The target is a putative toxin-antitoxin system toxin component of the PIN family, from Cytophagaceae.

Target sequence, possibly a single domain of the protein: MATSLRSSTKVLFDTNVLLSAFIFKKTPAEVYQYCAERYTLYTSEWLLNELAEILKREKFKLPLSLQVAILQQVRIDAQLVNPTNNLPTDSRDPDDNNVLQVALFVKADFIITGDRDLLDLKQVIDTVMISPATFYERYIG

Starting nanobody, numbered sequentially like the target: QVQLVESGGGLVQAGGSLRLSCAASGFTVSNLLMAWYRQAPGKEREWVAAIRGEEDETKYADSVKGRFTISRDNAKNTVYLQMNSLKPEDTAVYYCYVFYGRHYWGQGTQVTVSA

All structures and effects on binding described here came from computation rather than experiment.

## Design 1: Phe99 to Ser

Phe99 in the binder's CDR3, which packed against target Leu87, Asn97 and Leu100, was mutated to Ser. The mutation was predicted to be beneficial, and this design became the reference. Ser99 hydrogen-bonded to target Gln101, while binder Leu33 and Arg52 lost contact with target Ile125, and binder Lys59 lost its salt bridge to target Asp126. A small polar side chain may have suited this partly polar patch better than a rigid ring.

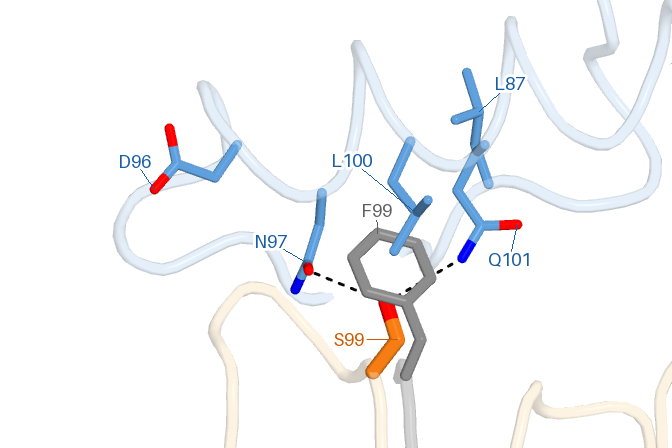
Phe99 to Ser near target Leu87, Asn97, Leu100 and Gln101, with the old side chain gray, the new one orange and target residues blue. These views use one predicted model apiece and draw its polar contacts as dashes; the discussion ignores those that don't recur across predictions.

## Design 2: Mutations at 33, 59, 97 and 99

This design combined Leu33 to Tyr, Lys59 to Thr, Tyr97 to Phe and Ser99 to Trp. In the reference, Leu33 in CDR1 touched target Leu100, Leu104 and Val124, and Lys59 in CDR2 touched target Ile125. In CDR3, Tyr97 lay against target Leu121 and Ser99 bonded to target Gln101.

The modelled interface deteriorated sharply, and the set was dropped. No reliable binding pose emerged. Larger rings at 33 and 99 may have crowded the interface, but no single mutation could be blamed.

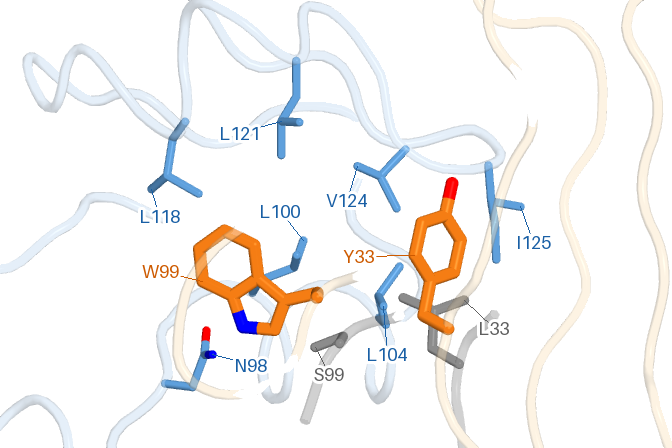
Leu33 to Tyr and Ser99 to Trp, with target Leu100, Leu104, Leu121 and Val124.

## Design 3: Tyr100 to Ala

Binder Tyr100 in CDR3, which had no stable target contact in the reference, was trimmed to Ala. The predicted effect was neutral, so the reference stood. Ala100 only grazed target Pro88 and Asn97, and the ring had apparently been contributing little.

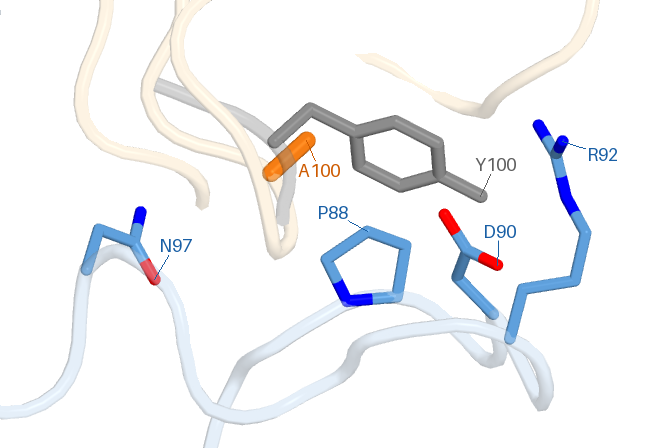
Tyr100 to Ala, with target Pro88, Asp90, Arg92 and Asn97.

## Design 4: Tyr97 to Ser

The mutation Tyr97 to Ser removed the CDR3 ring that rested on target Leu121. It was predicted to be strongly deleterious and was not kept. The binder could no longer be placed with confidence. Ser retains a hydroxyl but is probably too short to cover the leucine.

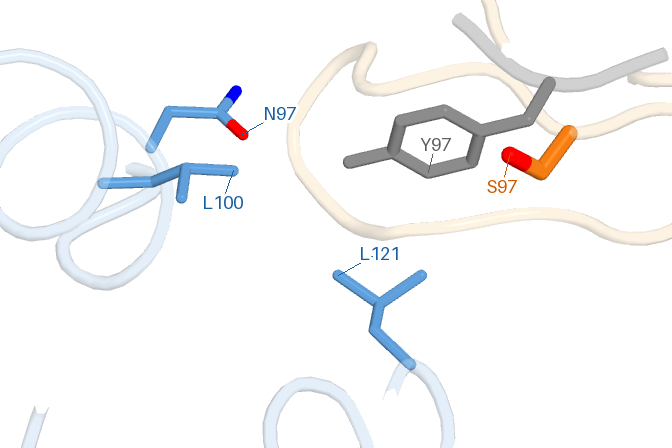
Tyr97 to Ser, with target Asn97, Leu100 and Leu121.

## Design 5: Tyr97 to Lys

The same binder residue, Tyr97, packed against target Leu121, was next changed to Lys. The predicted effect was strongly negative, and Tyr stayed. Again there was no dependable pose. Length alone seemed insufficient: Lys lacks a flat face and would bring a charge to a hydrophobic patch.

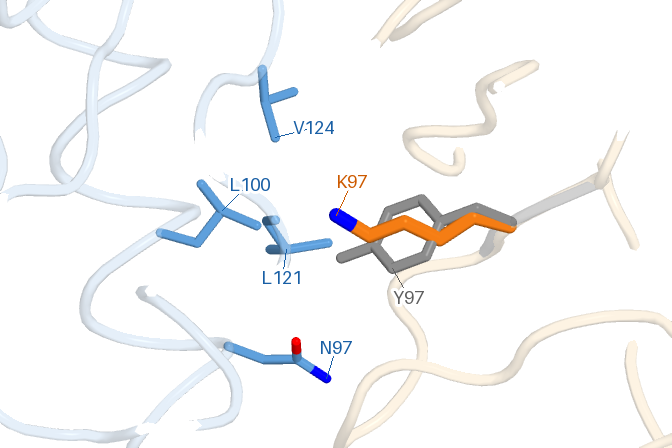
Tyr97 to Lys, laid onto the reference pose, with target Leu100, Leu121 and Val124.

## Design 6: Mutations at 52, 99, 101 and 103

Arg52 to Ile in CDR2 was joined by Ser99 to Leu, Gly101 to Ser and His103 to Glu in CDR3. Arg52 had packed against target Leu104, Ser99 had bonded to target Gln101, Gly101 had brushed target Pro94, and His103 had rested on target Asp117.

Together they were predicted to be highly deleterious, and the design was set aside. Its pose was too uncertain to read contacts from. Glu103 might have been repelled by target Asp117, although the mutations' effects could not be separated.

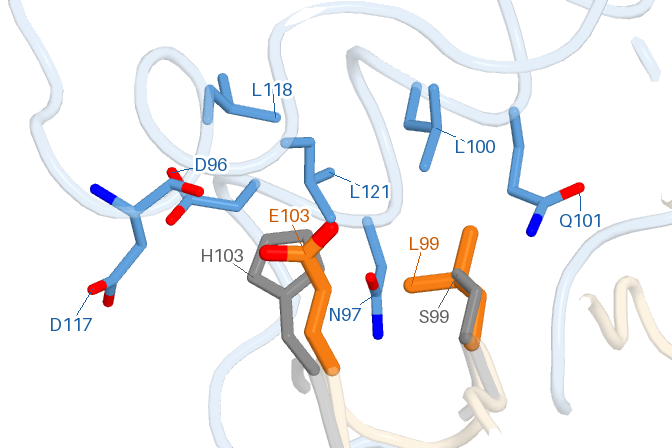
Ser99 to Leu and His103 to Glu, laid onto the reference pose, with target Leu100, Gln101, Asp117 and Leu118.

## Design 7: Leu33 to Trp

Binder Leu33, nestled against target Leu100, Leu104 and Val124, was enlarged to Trp. The modelled interface deteriorated severely, so Leu was retained. No credible pose was found. This hydrophobic cluster probably had too little room for a large ring, which would also fit the result of design 2, with its Tyr33.

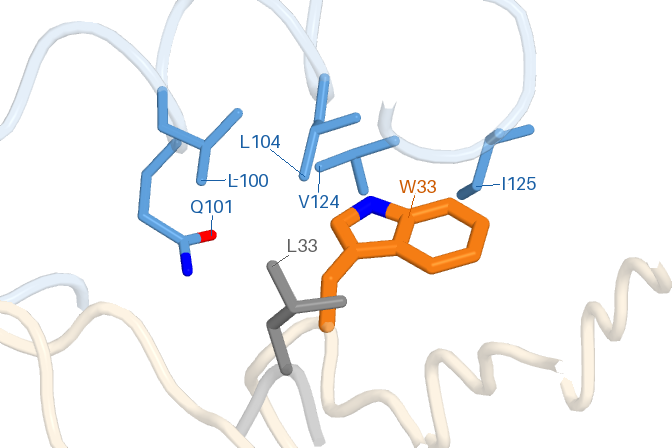
Leu33 to Trp, with target Leu100, Leu104, Val124 and Ile125.

## Design 8: Mutations at 34, 54, 100 and 101

This design made Met34 to Asn in CDR1, Glu54 to Gln in CDR2, and Tyr100 to Ala and Gly101 to Ser in CDR3. Gly101 had lightly touched target Pro94, and the others had no persistent target contact.

The modelled interface improved, and all four mutations entered the reference. Ala100 and Ser101 each formed a backbone hydrogen bond to target Asn97, whereas Asn34 and Gln54 made no lasting contact. The CDR3 loop may have settled into a better-fitting shape. Tyr100 to Ala alone had been neutral, so the gain presumably required at least one of the other mutations.

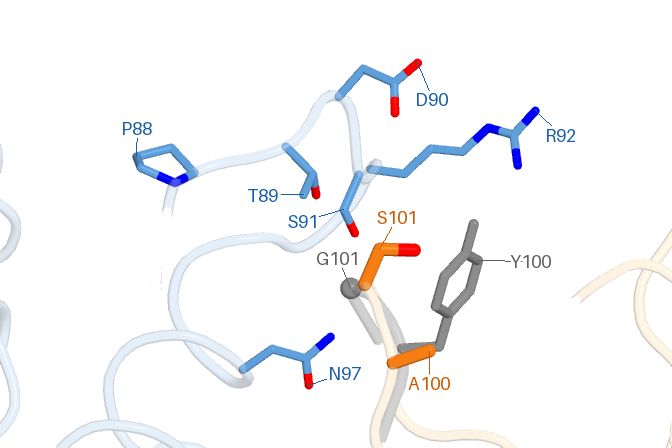
Gly101 to Ser and Tyr100 to Ala, with target Pro88, Asp90, Arg92 and Asn97.

## Design 9: Ser99 to Arg

Binder Ser99, by now only skimming target Asn97 and Leu100, was mutated to Arg. The predicted effect was negative, and the reference was unchanged. Arg99 made just glancing contact with target Asn98 and Leu100, and the binder shifted. Its Ser101 lost the backbone bond to target Asn97, and its His103 came away from target Asp96. In this setting the long side chain seemed to disturb the loop without packing well itself.

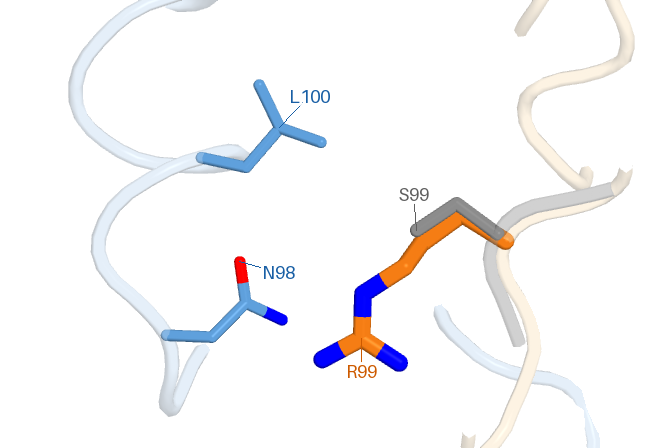
Ser99 to Arg, with the old binder laid onto the new pose, beside target Asn98 and Leu100.

## Design 10: Leu32 to Lys

Leu32 in the binder's CDR1 had no consistent contact with the target and was replaced by Lys. This was predicted to be beneficial, giving a new reference. Lys32 formed a salt bridge with target Asp93 and packed against target Asp95.

The pose moved as well. Binder Ala100 and Ser101 gave up their bonds to target Asn97, binder His103 left target Asp96, and Ser101 gained a backbone hydrogen bond to target Asp95. Pairing a positive charge with this acidic stretch probably outweighed the losses.

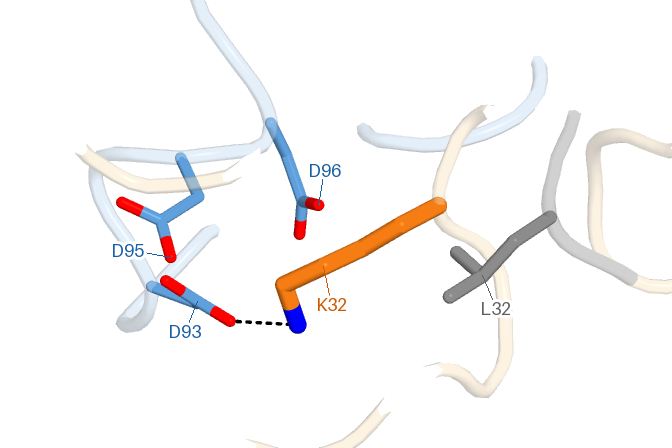
Leu32 to Lys, with target Asp93, Asp95 and Asp96.

## Design 11: Tyr97 to Phe

Tyr97 to Phe removed only the hydroxyl from the binder ring lying on target Leu121. The modelled interface deteriorated, and Tyr was kept. Phe97 packed against target Leu100 and Leu121, while binder Ser101 lost its backbone bond to target Asp95. The penalty was milder than for Ser or Lys on an earlier reference, suggesting that the ring mattered most. The contacts did not explain the hydroxyl's value.

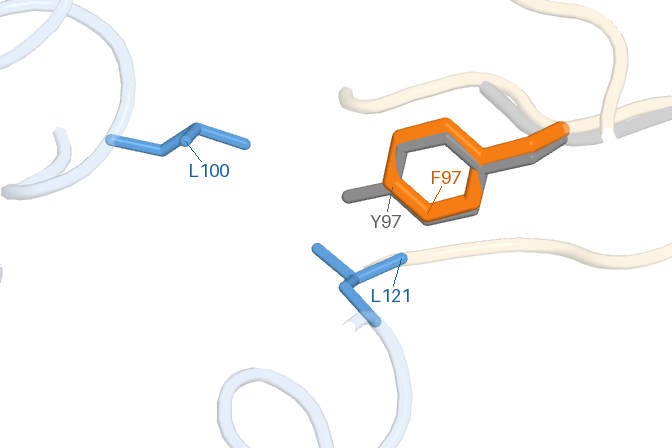
Tyr97 to Phe, with target Leu100 and Leu121.

## Design 12: Ser101 to Thr

Binder Ser101, which made the backbone hydrogen bond to target Asp95, was changed to Thr. The mutation was predicted to be neutral and was not adopted. Thr101 held no steady contact with the target, which suggested that the bond was dispensable.

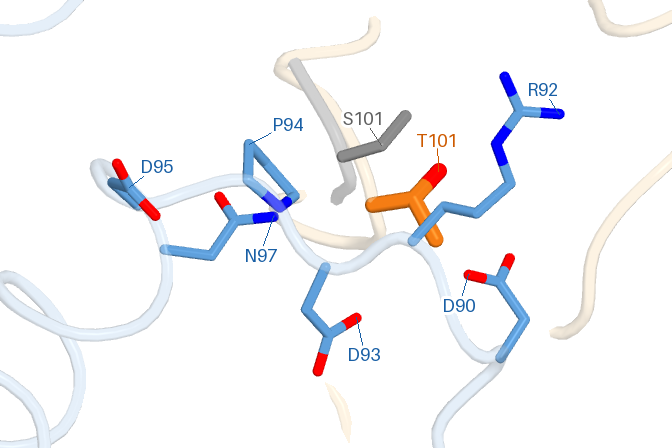
Ser101 to Thr, with target Asp93, Pro94, Asp95 and Asn97.

## Design 13: His103 to Asn

In this design binder His103, packed against target Asp117 and Leu118, became Asn. The predicted effect was negative, leaving the reference in place. Asn103 still touched target Asp117 and hydrogen-bonded to its backbone, but no longer reached Leu118. Binder Ser101 also lost its bond to target Asp95. Since that loss had been tolerated in design 12, the missing ring contact with Leu118 was the likelier cause.

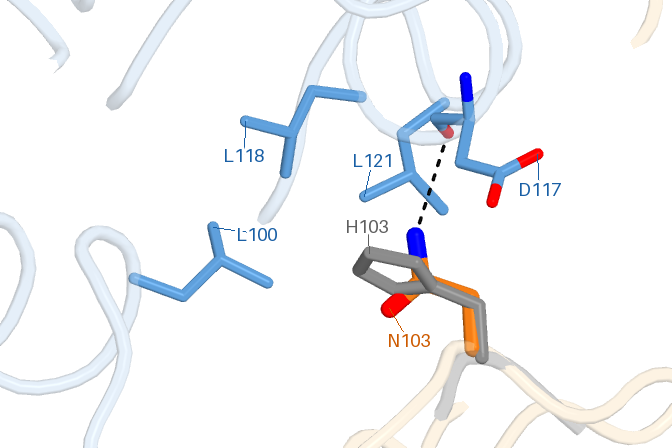
His103 to Asn, with target Asp117, Leu118 and Leu121.

## Design 14: Ser99 to Arg

Ser99 to Arg was tried on the reference carrying Lys32, where Ser99 made only faint contact with target Asn98 and Leu100. The modelled interface improved, and Arg99 was carried forward. It packed against both of those target residues. The same mutation had been deleterious in design 9, and the backgrounds differed only at binder position 32. The pose that came with Lys32 probably gave Arg room to lie along the target.

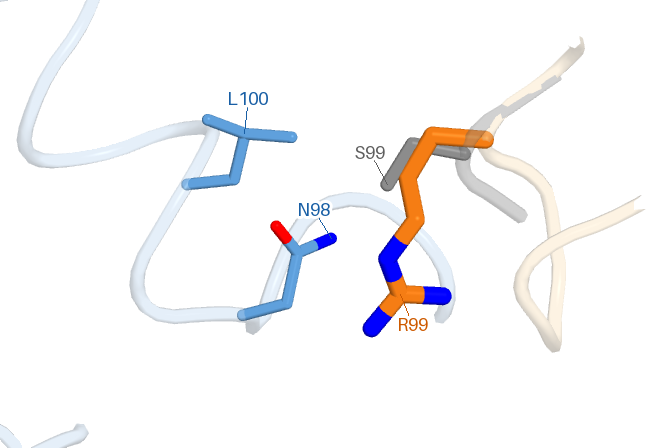
Ser99 to Arg, with target Asn98 and Leu100.

## Design 15: Glu55 to Asp

Glu55 in the binder's CDR2, with no stable target contact, was shortened to Asp. The predicted effect was neutral, and Glu remained. Asp55 did not engage the target either. Nearby, binder Arg52 traded packing on target Leu104 for a hydrogen bond to its backbone, touched target Ile125 and approached the like charge of target Lys107. These changes may have cancelled out.

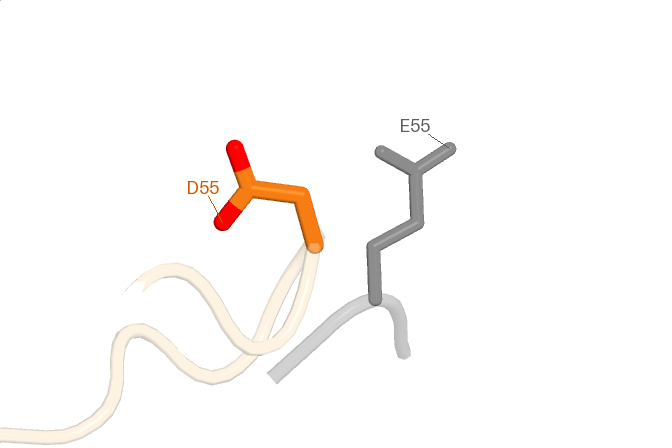
Glu55 to Asp, with the old binder laid onto the new pose and no target residue near enough to draw.

## Design 16: Arg99 to Lys

Binder Arg99, which lay against target Asn98 and Leu100, was exchanged for Lys. The mutation was predicted to be deleterious and was discarded. Lys99 touched the same residues, and binder Lys32 even gained a salt bridge to target Asp96, so the contacts did not account for the decline. The broad, flat guanidinium group of Arg may have fitted better.

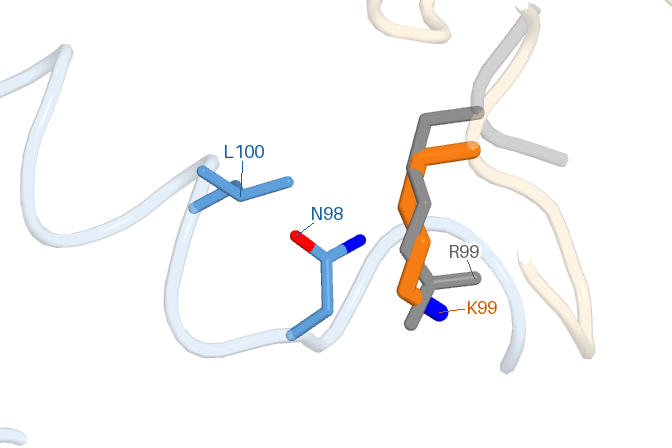
Arg99 to Lys, with target Asn98 and Leu100.

## The resulting binder

Design 14 was the best overall. It differed from the start by Leu32 to Lys, Met34 to Asn, Glu54 to Gln, Phe99 to Arg, Tyr100 to Ala and Gly101 to Ser. Its predicted binding was far better than that of the starting nanobody, although the modelled interface was only moderately confident.

Final sequence: QVQLVESGGGLVQAGGSLRLSCAASGFTVSNKLNAWYRQAPGKEREWVAAIRGQEDETKYADSVKGRFTISRDNAKNTVYLQMNSLKPEDTAVYYCYVRASRHYWGQGTQVTVSA

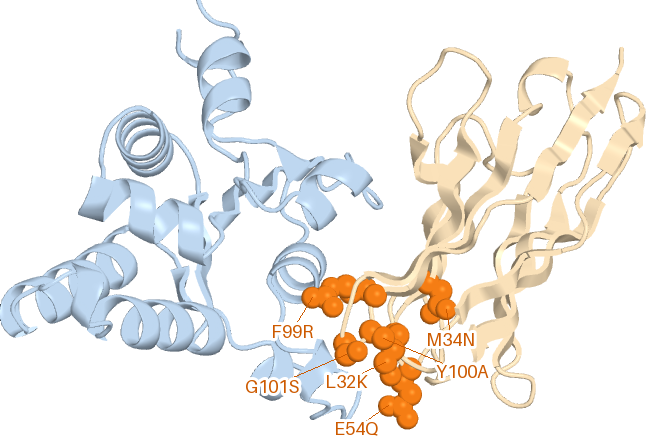
The whole final complex, with the target pale blue, the binder pale orange and side chains that differ from the start as orange spheres.

## What the predictions favored

The predictions favored close coverage of the target's hydrophobic patch, with binder Tyr97 on target Leu121 and the medium-sized binder Leu33 on target Leu104 and Val124. Binder residues that were never mutated added to it: Tyr37 and Trp105 on target Leu121, Trp47 on target Val124 and Ile125, and Ala50 on target Ile125. Also untested were the salt bridge from binder Glu44 to target Lys122 and the hydrogen bonds from binder Tyr37 and Arg45 to the backbone of target Gln123 and Asp120, respectively.

Around that patch, the models preferred a positive Lys32 facing target Asp93 and the His103 ring against target Asp117 and Leu118. Arg99 was favored on target Asn98 and Leu100, but only with Lys32 present. Binder positions 55, 100 and 101 tolerated the substitutions tried singly.

The predictions argued against a bulky ring at binder position 33, against replacing Tyr97 even with Phe, and against Asn at 103 or Lys in place of Arg99. An added hydrogen bond or salt bridge did not ensure a predicted gain, and a mutation rejected in one pose could be worth retesting after the pose shifted.